# Substitutions in an antibody Fv against a DUF6074 family protein

The target is a DUF6074 family protein from Methylobacteriaceae: MAAILAFPLARRRGLIRKQGARLAEMPPREAEKHLAYLLRQQGEAMGRRGLDPAEIERQVAALETAVRCEIVRNLASYGGAA

The starting Fv, with each chain numbered sequentially: VH: EVQLQQSGAEIVRSGASVKLSCAASGFNFSGFYMHWVKQRPEQGLEWIGWIFPRLGVTAYAPKFQGKATMTADTSSNTAYLQLSRLTSEDTAVYFCNGLNYLDDDDFFDYWGQGTTLTVSS VL: DVLMTQTPLSLPVSLGDQASISCRSSQSLLSSNGKNDVEWYLQKPGQSPKLLIYKDSDRASGVPDRFSGSGSGTDFTLKISRVEAEDLGVYYCFQNFYYRQTFGGGTKLEIK

Structure prediction before any mutation:
């Protein structure tokens, strides 16, 4: 489970799956920009809620890893046979 | 300025494993994707996969699943390609290719010089 | 995967001729910078491939100006204005625009 943003797991899983599928379809140069924006937005939202900076960093890193793994999952689905 | 230095040529027996290396200098390794590419003389160039070294996330082409294992050591700025259960079909030159997709001002596409692997019977 | 279709497979020339090699991608490679993320390599017999052109038209360091690249839509062209003996070998186009890199099949530039 990569949903560490303290919200319903189904909602975080939906975000990760949607973003992973979307980003896997984009050129990496665009996908990296979109991912950076997503991570910054989530980090700023946690900051406004008063979370500790070290915890924000951990949660953003976990989200990044989860989304990048989802990109890989989507790339494998489109890659076909070995 | 920016360089990818690959390990030297290898001659390895069929059935064994080998670990090839690609050492980066002159850039921040953590933001780069490191791709690996195989070239057989008769078959042209083949993409093996990439690793994102900062997080260790990898993606492989289907035909290299189970054959290739990519790792990275960010403390030494070195990426590795391990090839297992070697056969004569693994005889090839292997290249590392590094790039940072977030560098909007300049396109950075760096290639190592290649490592020749010969698999002997 | 993005298919890179390179033509011709073999290009016989006389020294001093103009040569033109084509590469077509199955999907757009146009970046937001207005350049296509297409590279051209030359592999001379018995040597490693050497980068000639990147971003569809930018010459790599040390590459003579008789080499030029261009792109329009999904069609990319490498031109050599006056072929010299040192230009003989196999040329490859290459895209690194998508997560999965793909390569053209190669074009052998050889003497008639």

All structures and binding outcomes here are computed predictions, not measurements.

## Trial 1

With heavy L99->V + light Y99->W, how would the Fv fare against the starting design? Heavy L99 grazes target R29, while light Y99, in CDR-L3, rests against target P28, I71 and L75.

Result: Likely far better. This becomes the working design.

Light W99 keeps those contacts, adds target A31 and hydrogen-bonds to the backbone of target L23 and M26, although light Y98 loses target P27. Heavy V99 still only grazes R29. The larger indole, offering both nonpolar surface and an NH donor, probably explains the gain, but it is not tested alone.

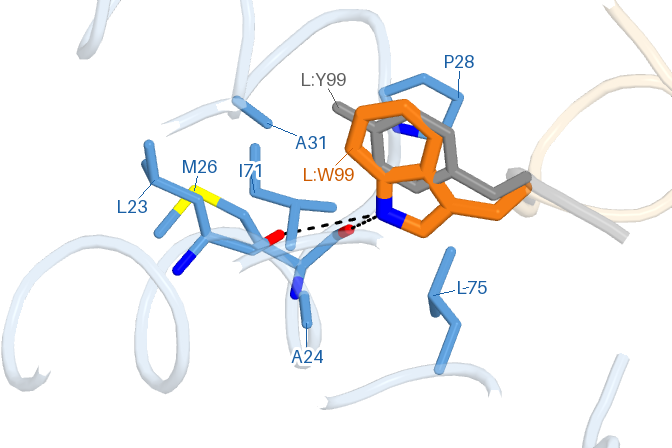
Light Y99->W beside target L23, M26, P28, A31, I71 and L75, with the old side chain gray, the new one orange and target residues blue. Dashes in these pictures mark polar contacts in a single prediction; a bond that most other predictions lack is treated as absent in the text.

## Trial 2

Is heavy L55->N + light D37->Y + light Y98->T predicted to give the better binder? Heavy L55 touches target E64, light D37 forms a salt bridge with target R29, and light Y98 brushes target P28.

Result: Yes, predicted better. All three join the working design.

Light Y37 lies against target P27, R29 and E30 and hydrogen-bonds to E30, as light S31 and N33 now do. Heavy N55 meets target T65, and light T98 stays marginal. Replacing an acid near E30 with a broad, hydrogen-bonding ring may outweigh the lost salt bridge, though the credit cannot be divided.

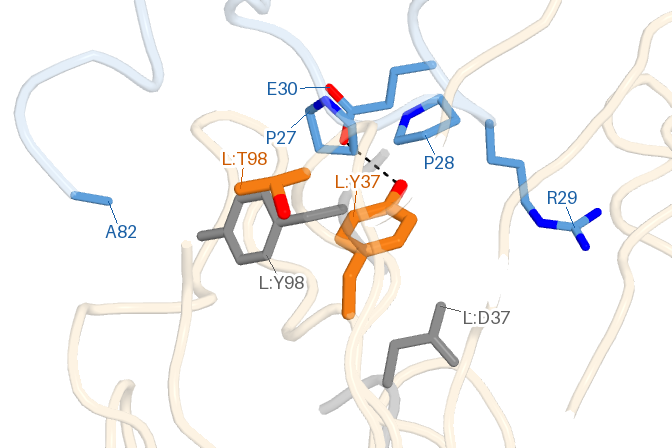
Light D37->Y + light Y98->T with target P27, P28, R29 and E30.

## Trial 3

Good or bad for binding: heavy T58->P + heavy F107->Y + light R100->L? Heavy T58 skims target V72, heavy F107 leans on target R29, and light R100 grazes target L75, A76 and G79.

Result: Neither, by prediction. The working design stays.

Heavy Y107 adds a hydrogen bond to R29, light L100 settles against L75, and heavy P58 remains peripheral. The new bond may merely replace one made with water.

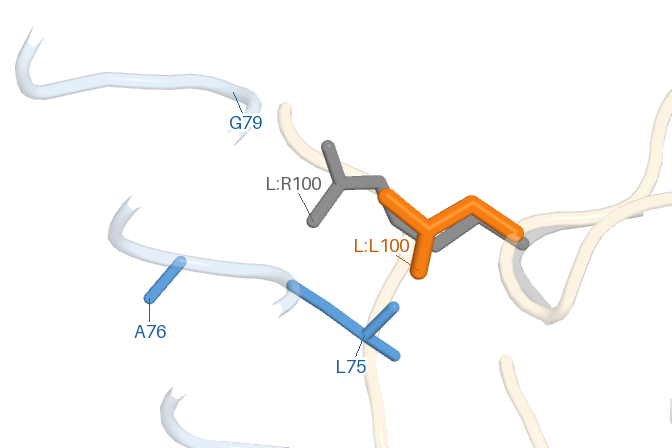
Light R100->L with target L75, A76 and G79.

## Trial 4

How would light N33->K + light F97->Y compare with the working design? Light N33 hydrogen-bonds to target E30, and light F97 covers target P27.

Result: Likely on par, so neither is kept.

Light K33 touches E30 without forming a salt bridge. Light Y97 still covers P27, which light S31 now also meets. Either aromatic ring appears to suit the proline.

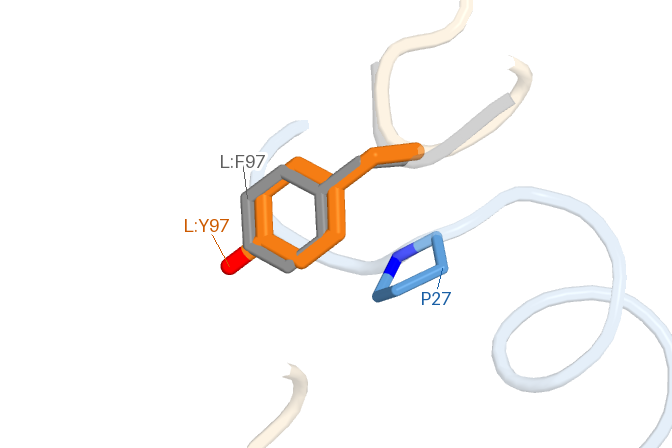
Light F97->Y with target P27.

## Trial 5

Does light V38->L + light F97->Y improve predicted binding? Light V38 has no lasting target contact, while light F97 sits on target P27.

Result: No, predicted comparable. Nothing is carried forward.

Light L38 stays out of contact, and Y97 again meets P27. The added hydroxyl finds no target partner, which may be why it brings no benefit.

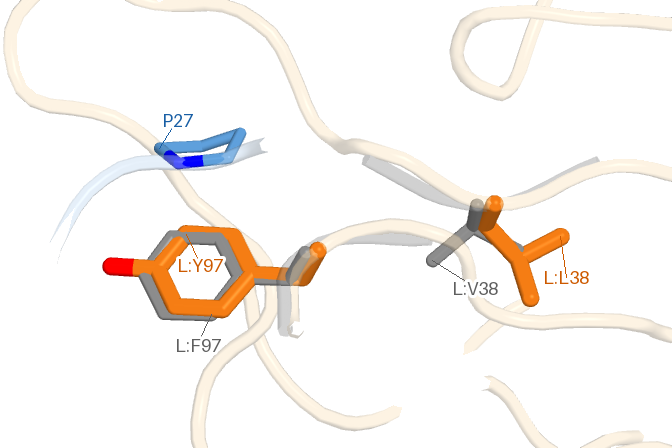
Light F97->Y + light V38->L with target P27.

## Trial 6

Would heavy F32->Y + light N96->T help or harm? Heavy F32 makes no consistent target contact, and light N96 only skirts target P27 and P28.

Result: Neither is expected. The working design stands.

Both new residues remain just as peripheral, so probably have little to contribute. A close approach of like charges, heavy R54 and target R68, disappears without evident reward.

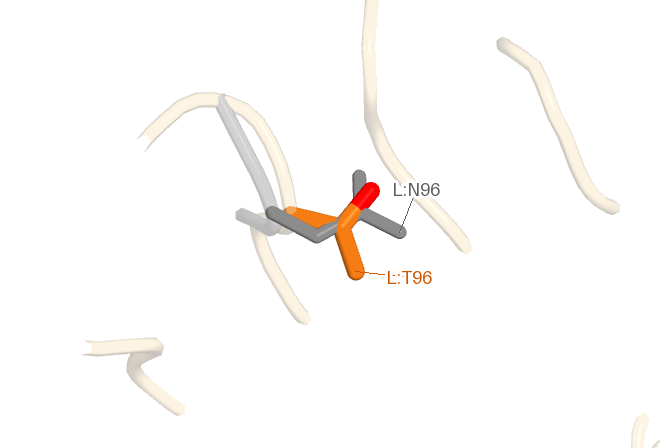
Light N96->T, with no target residue near enough to draw.

## Trial 7

Were the Fv to carry heavy Y101->A + light D58->N, how would it fare? Heavy Y101, in CDR-H3, spans target P28, R29 and E32; light D58 has no stable contact.

Result: Likely level with the working design, which is retained.

Heavy A101 keeps only E32, and light N58 stays clear. However, heavy D103 now forms salt bridges with target R29 and K33, perhaps compensating for the missing ring.

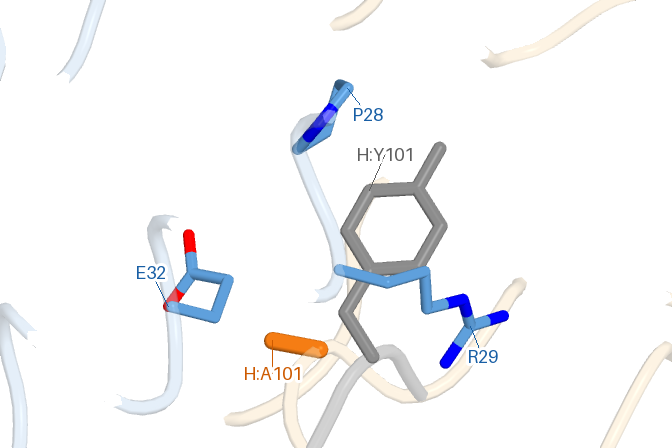
Heavy Y101->A with target P28, R29 and E32.

## Trial 8

Is heavy N100->P + heavy Y101->A + light V38->L predicted to bind better? Heavy N100 makes a backbone hydrogen bond with target R29, heavy Y101 contacts target P28, R29 and E32, and light V38 lacks a steady partner.

Result: No, predicted similar. None is adopted.

Heavy P100 only brushes R29, A101 retains E32, and light L38 remains apart. Heavy D103 moves against R29, while heavy D104 loses its salt bridge to target K33. The contacts do not explain why these losses cost so little.

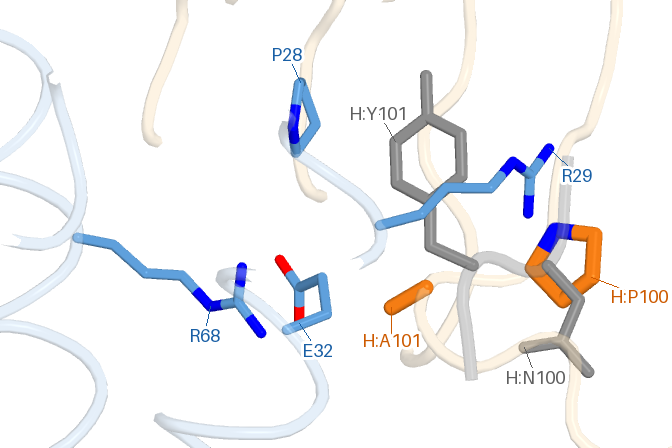
Heavy Y101->A + heavy N100->P with target P28, R29, E32 and R68.

## Trial 9

Good or bad for binding: heavy D104->I + light N33->K + light R100->L? Heavy D104 pairs with target K33, light N33 hydrogen-bonds to target E30, and light R100 skims target L75, A76 and G79.

Result: Predicted neutral. The working design is unchanged.

Heavy I104 rests against target K33, light K33 against E30 and light L100 against L75; light S31 also reaches target P27. Nonpolar contact may be standing in for the lost polar bonds.

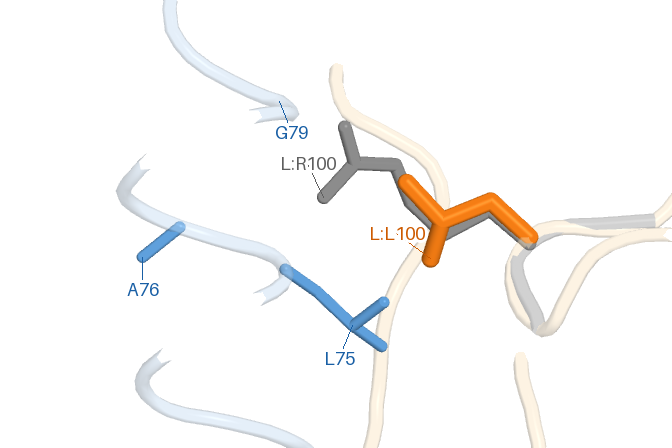
Light R100->L with target L75, A76 and G79.

## Trial 10

Where would heavy Y33->W + heavy Y101->I + heavy L102->Q leave the Fv? Heavy Y33 hydrogen-bonds to target E32 and R68, Y101 covers target P28, R29 and E32, and L102 touches target E32 and K33.

Result: Likely about where it was, so these are set aside.

Heavy W33 bonds to E32 and spreads over P28 and R29, apparently taking over from Y101. Heavy I101 touches E32 and makes a backbone hydrogen bond with R29, which Q102 merely grazes. Heavy D103 gains a salt bridge to R29.

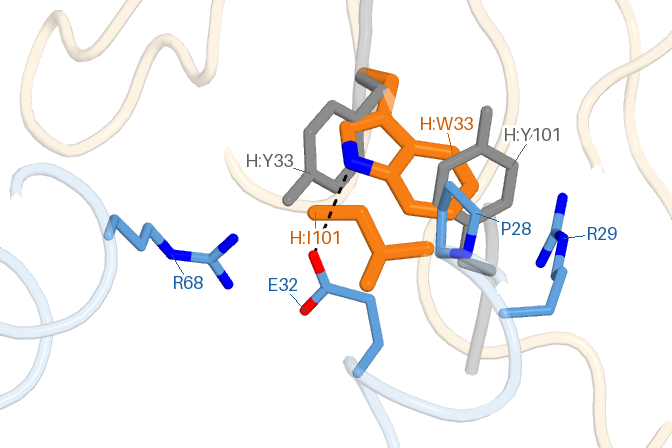
Heavy Y33->W + heavy Y101->I with target P28, R29, E32 and R68.

## Trial 11

Is heavy Y33->M + heavy N55->S predicted to be an improvement? Heavy Y33 bonds to target E32 and R68, and heavy N55 lies against target T65.

Result: No, predicted comparable. The working design remains.

Heavy M33 makes no lasting contact, S55 keeps T65, and heavy W50 loses target V72. Meanwhile heavy F52 reaches E32, light K55 reaches target R29, and heavy R54 no longer crowds R68. These shifts may offset the losses.

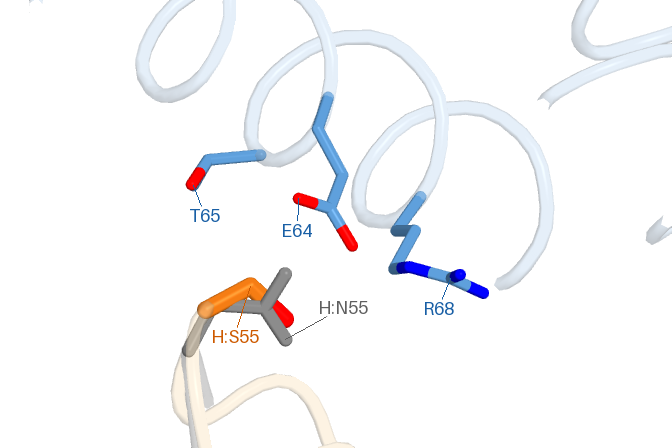
Heavy N55->S with target E64, T65 and R68.

## Trial 12

Good or bad for binding: heavy W50->I + heavy N55->Q? Both lie in CDR-H2, W50 against target V72 and N55 against target T65.

Result: Bad, by prediction. Both are dropped.

Heavy I50 has no steady contact, although Q55 touches target E64, T65 and R68 and hydrogen-bonds to E64. Heavy Y33 no longer lies against target E32, and heavy L102 gives way to D104 against target K33. Trial 11 also loses the V72 contact, without penalty, so perhaps the tryptophan's bulk supports neighbouring loops. Neither substitution is isolated, however.

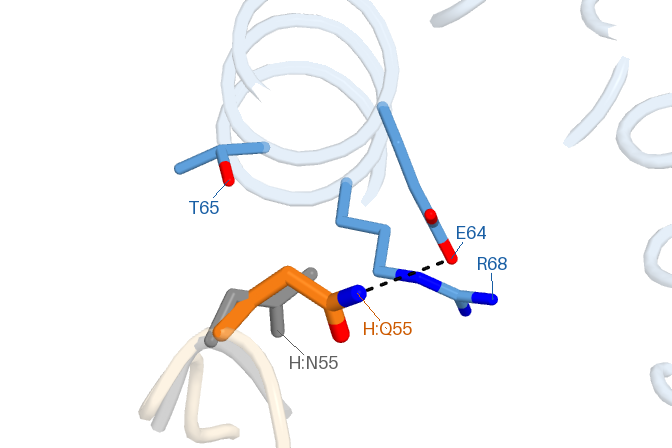
Heavy N55->Q with target E64, T65 and R68.

## Trial 13

How would an Fv with heavy F52->I + heavy Y101->F + light Q101->D fare? Heavy F52 leans on target R68, heavy Y101 on target P28, R29 and E32, and light Q101 just reaches P28.

Result: Likely on par with the working design, which stays.

Heavy I52 keeps R68, suggesting that a ring is optional there. Heavy F101 touches E32 and R68 and makes a backbone hydrogen bond with R29. Light D101 falls out of contact, and heavy V57 loses target C69.

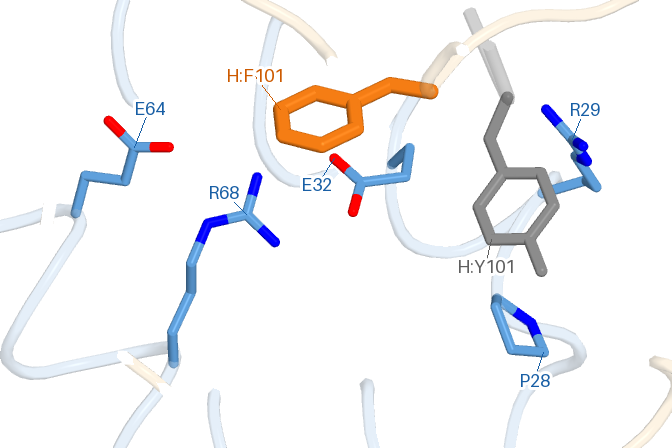
Heavy Y101->F with target P28, R29, E32, E64 and R68.

## Trial 14

Is heavy L102->D + light Q101->F predicted to give the better binder? Heavy L102 rests on target E32 and K33, while light Q101 brushes target P28.

Result: No, predicted much the same. Neither is kept.

Heavy D102 puts like charge near E32, as light K35 now does near target K33. Light F101 settles on P28, and light N33 closes against target E30, possibly balancing the repulsion.

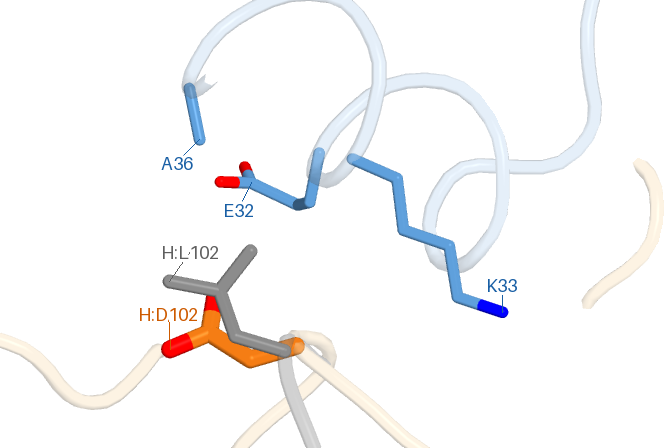
Heavy L102->D with target E32, K33 and A36.

## Trial 15

Would heavy N55->H + heavy V57->L + light N33->L help or harm? Heavy N55 touches target T65, heavy V57 meets target R68 and C69, and light N33 hydrogen-bonds to target E30.

Result: Neither is expected. The working design holds.

Heavy H55 hydrogen-bonds to T65 and also reaches target E64 and R68. Heavy L57 adds target V72 as heavy W50 loses it, and light L33 touches E30 without the hydrogen bond. The gains and losses seem to cancel.

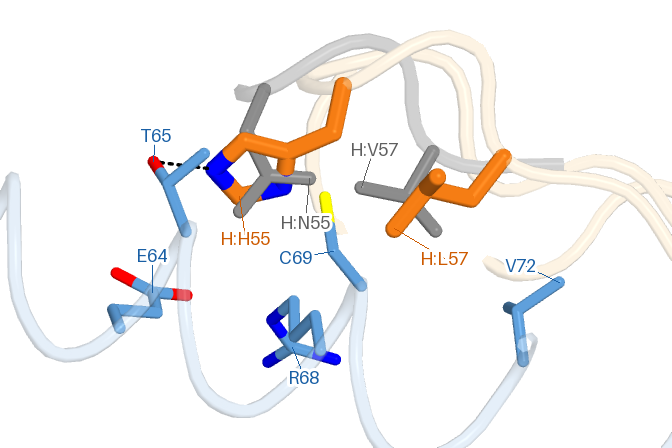
Heavy V57->L + heavy N55->H with target E64, T65, R68, C69 and V72.

## What this target wants from a binder

The best design comes from trial 2 and carries heavy L55->N + heavy L99->V + light D37->Y + light Y98->T + light Y99->W. It is predicted to bind far better than the starting Fv, through a confidently modelled interface.

Its sequence is: VH: EVQLQQSGAEIVRSGASVKLSCAASGFNFSGFYMHWVKQRPEQGLEWIGWIFPRNGVTAYAPKFQGKATMTADTSSNTAYLQLSRLTSEDTAVYFCNGVNYLDDDDFFDYWGQGTTLTVSS VL: DVLMTQTPLSLPVSLGDQASISCRSSQSLLSSNGKNYVEWYLQKPGQSPKLLIYKDSDRASGVPDRFSGSGSGTDFTLKISRVEAEDLGVYYCFQNFTWRQTFGGGTKLEIK

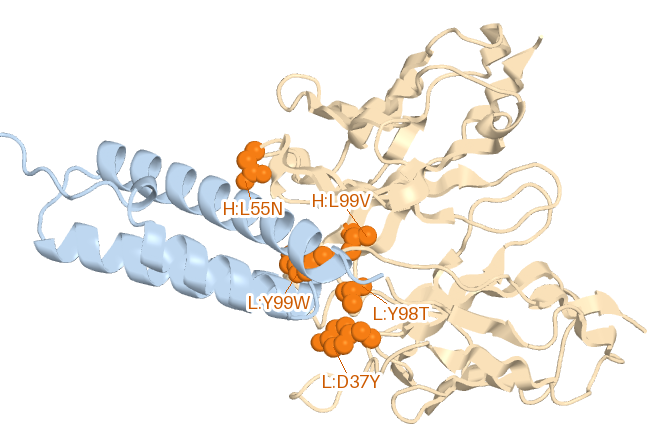
The final complex, with the target pale blue, the binder pale orange and side chains that differ from the start as orange spheres.

The predictions favor large light-chain aromatics that can also hydrogen-bond. Light W99 meets target A24, P28, A31, I71 and L75 and bonds to the backbone of target L23 and M26. Light Y37, replacing an acid, covers target P27 and R29 and bonds to target E30. Both arrive with other substitutions, so their importance is inferred. At light 97, phenylalanine or tyrosine suits P27.

On the heavy chain, Y33 and CDR-H3 engage target R29, E32 and K33, while CDR-H2 follows the target helix from E64 to V72, with heavy R54 pairing with E64. In the combinations tried, heavy 33, 101, 102 and 104 accept quite different side chains, heavy 52 and 57 accept other nonpolar ones, and heavy 55 accepts asparagine, serine or histidine.

The predictions favor keeping heavy W50 and avoiding heavy W50->I + heavy N55->Q together. They give little reason to alter peripheral residues or to chase extra contacts at the expense of existing ones.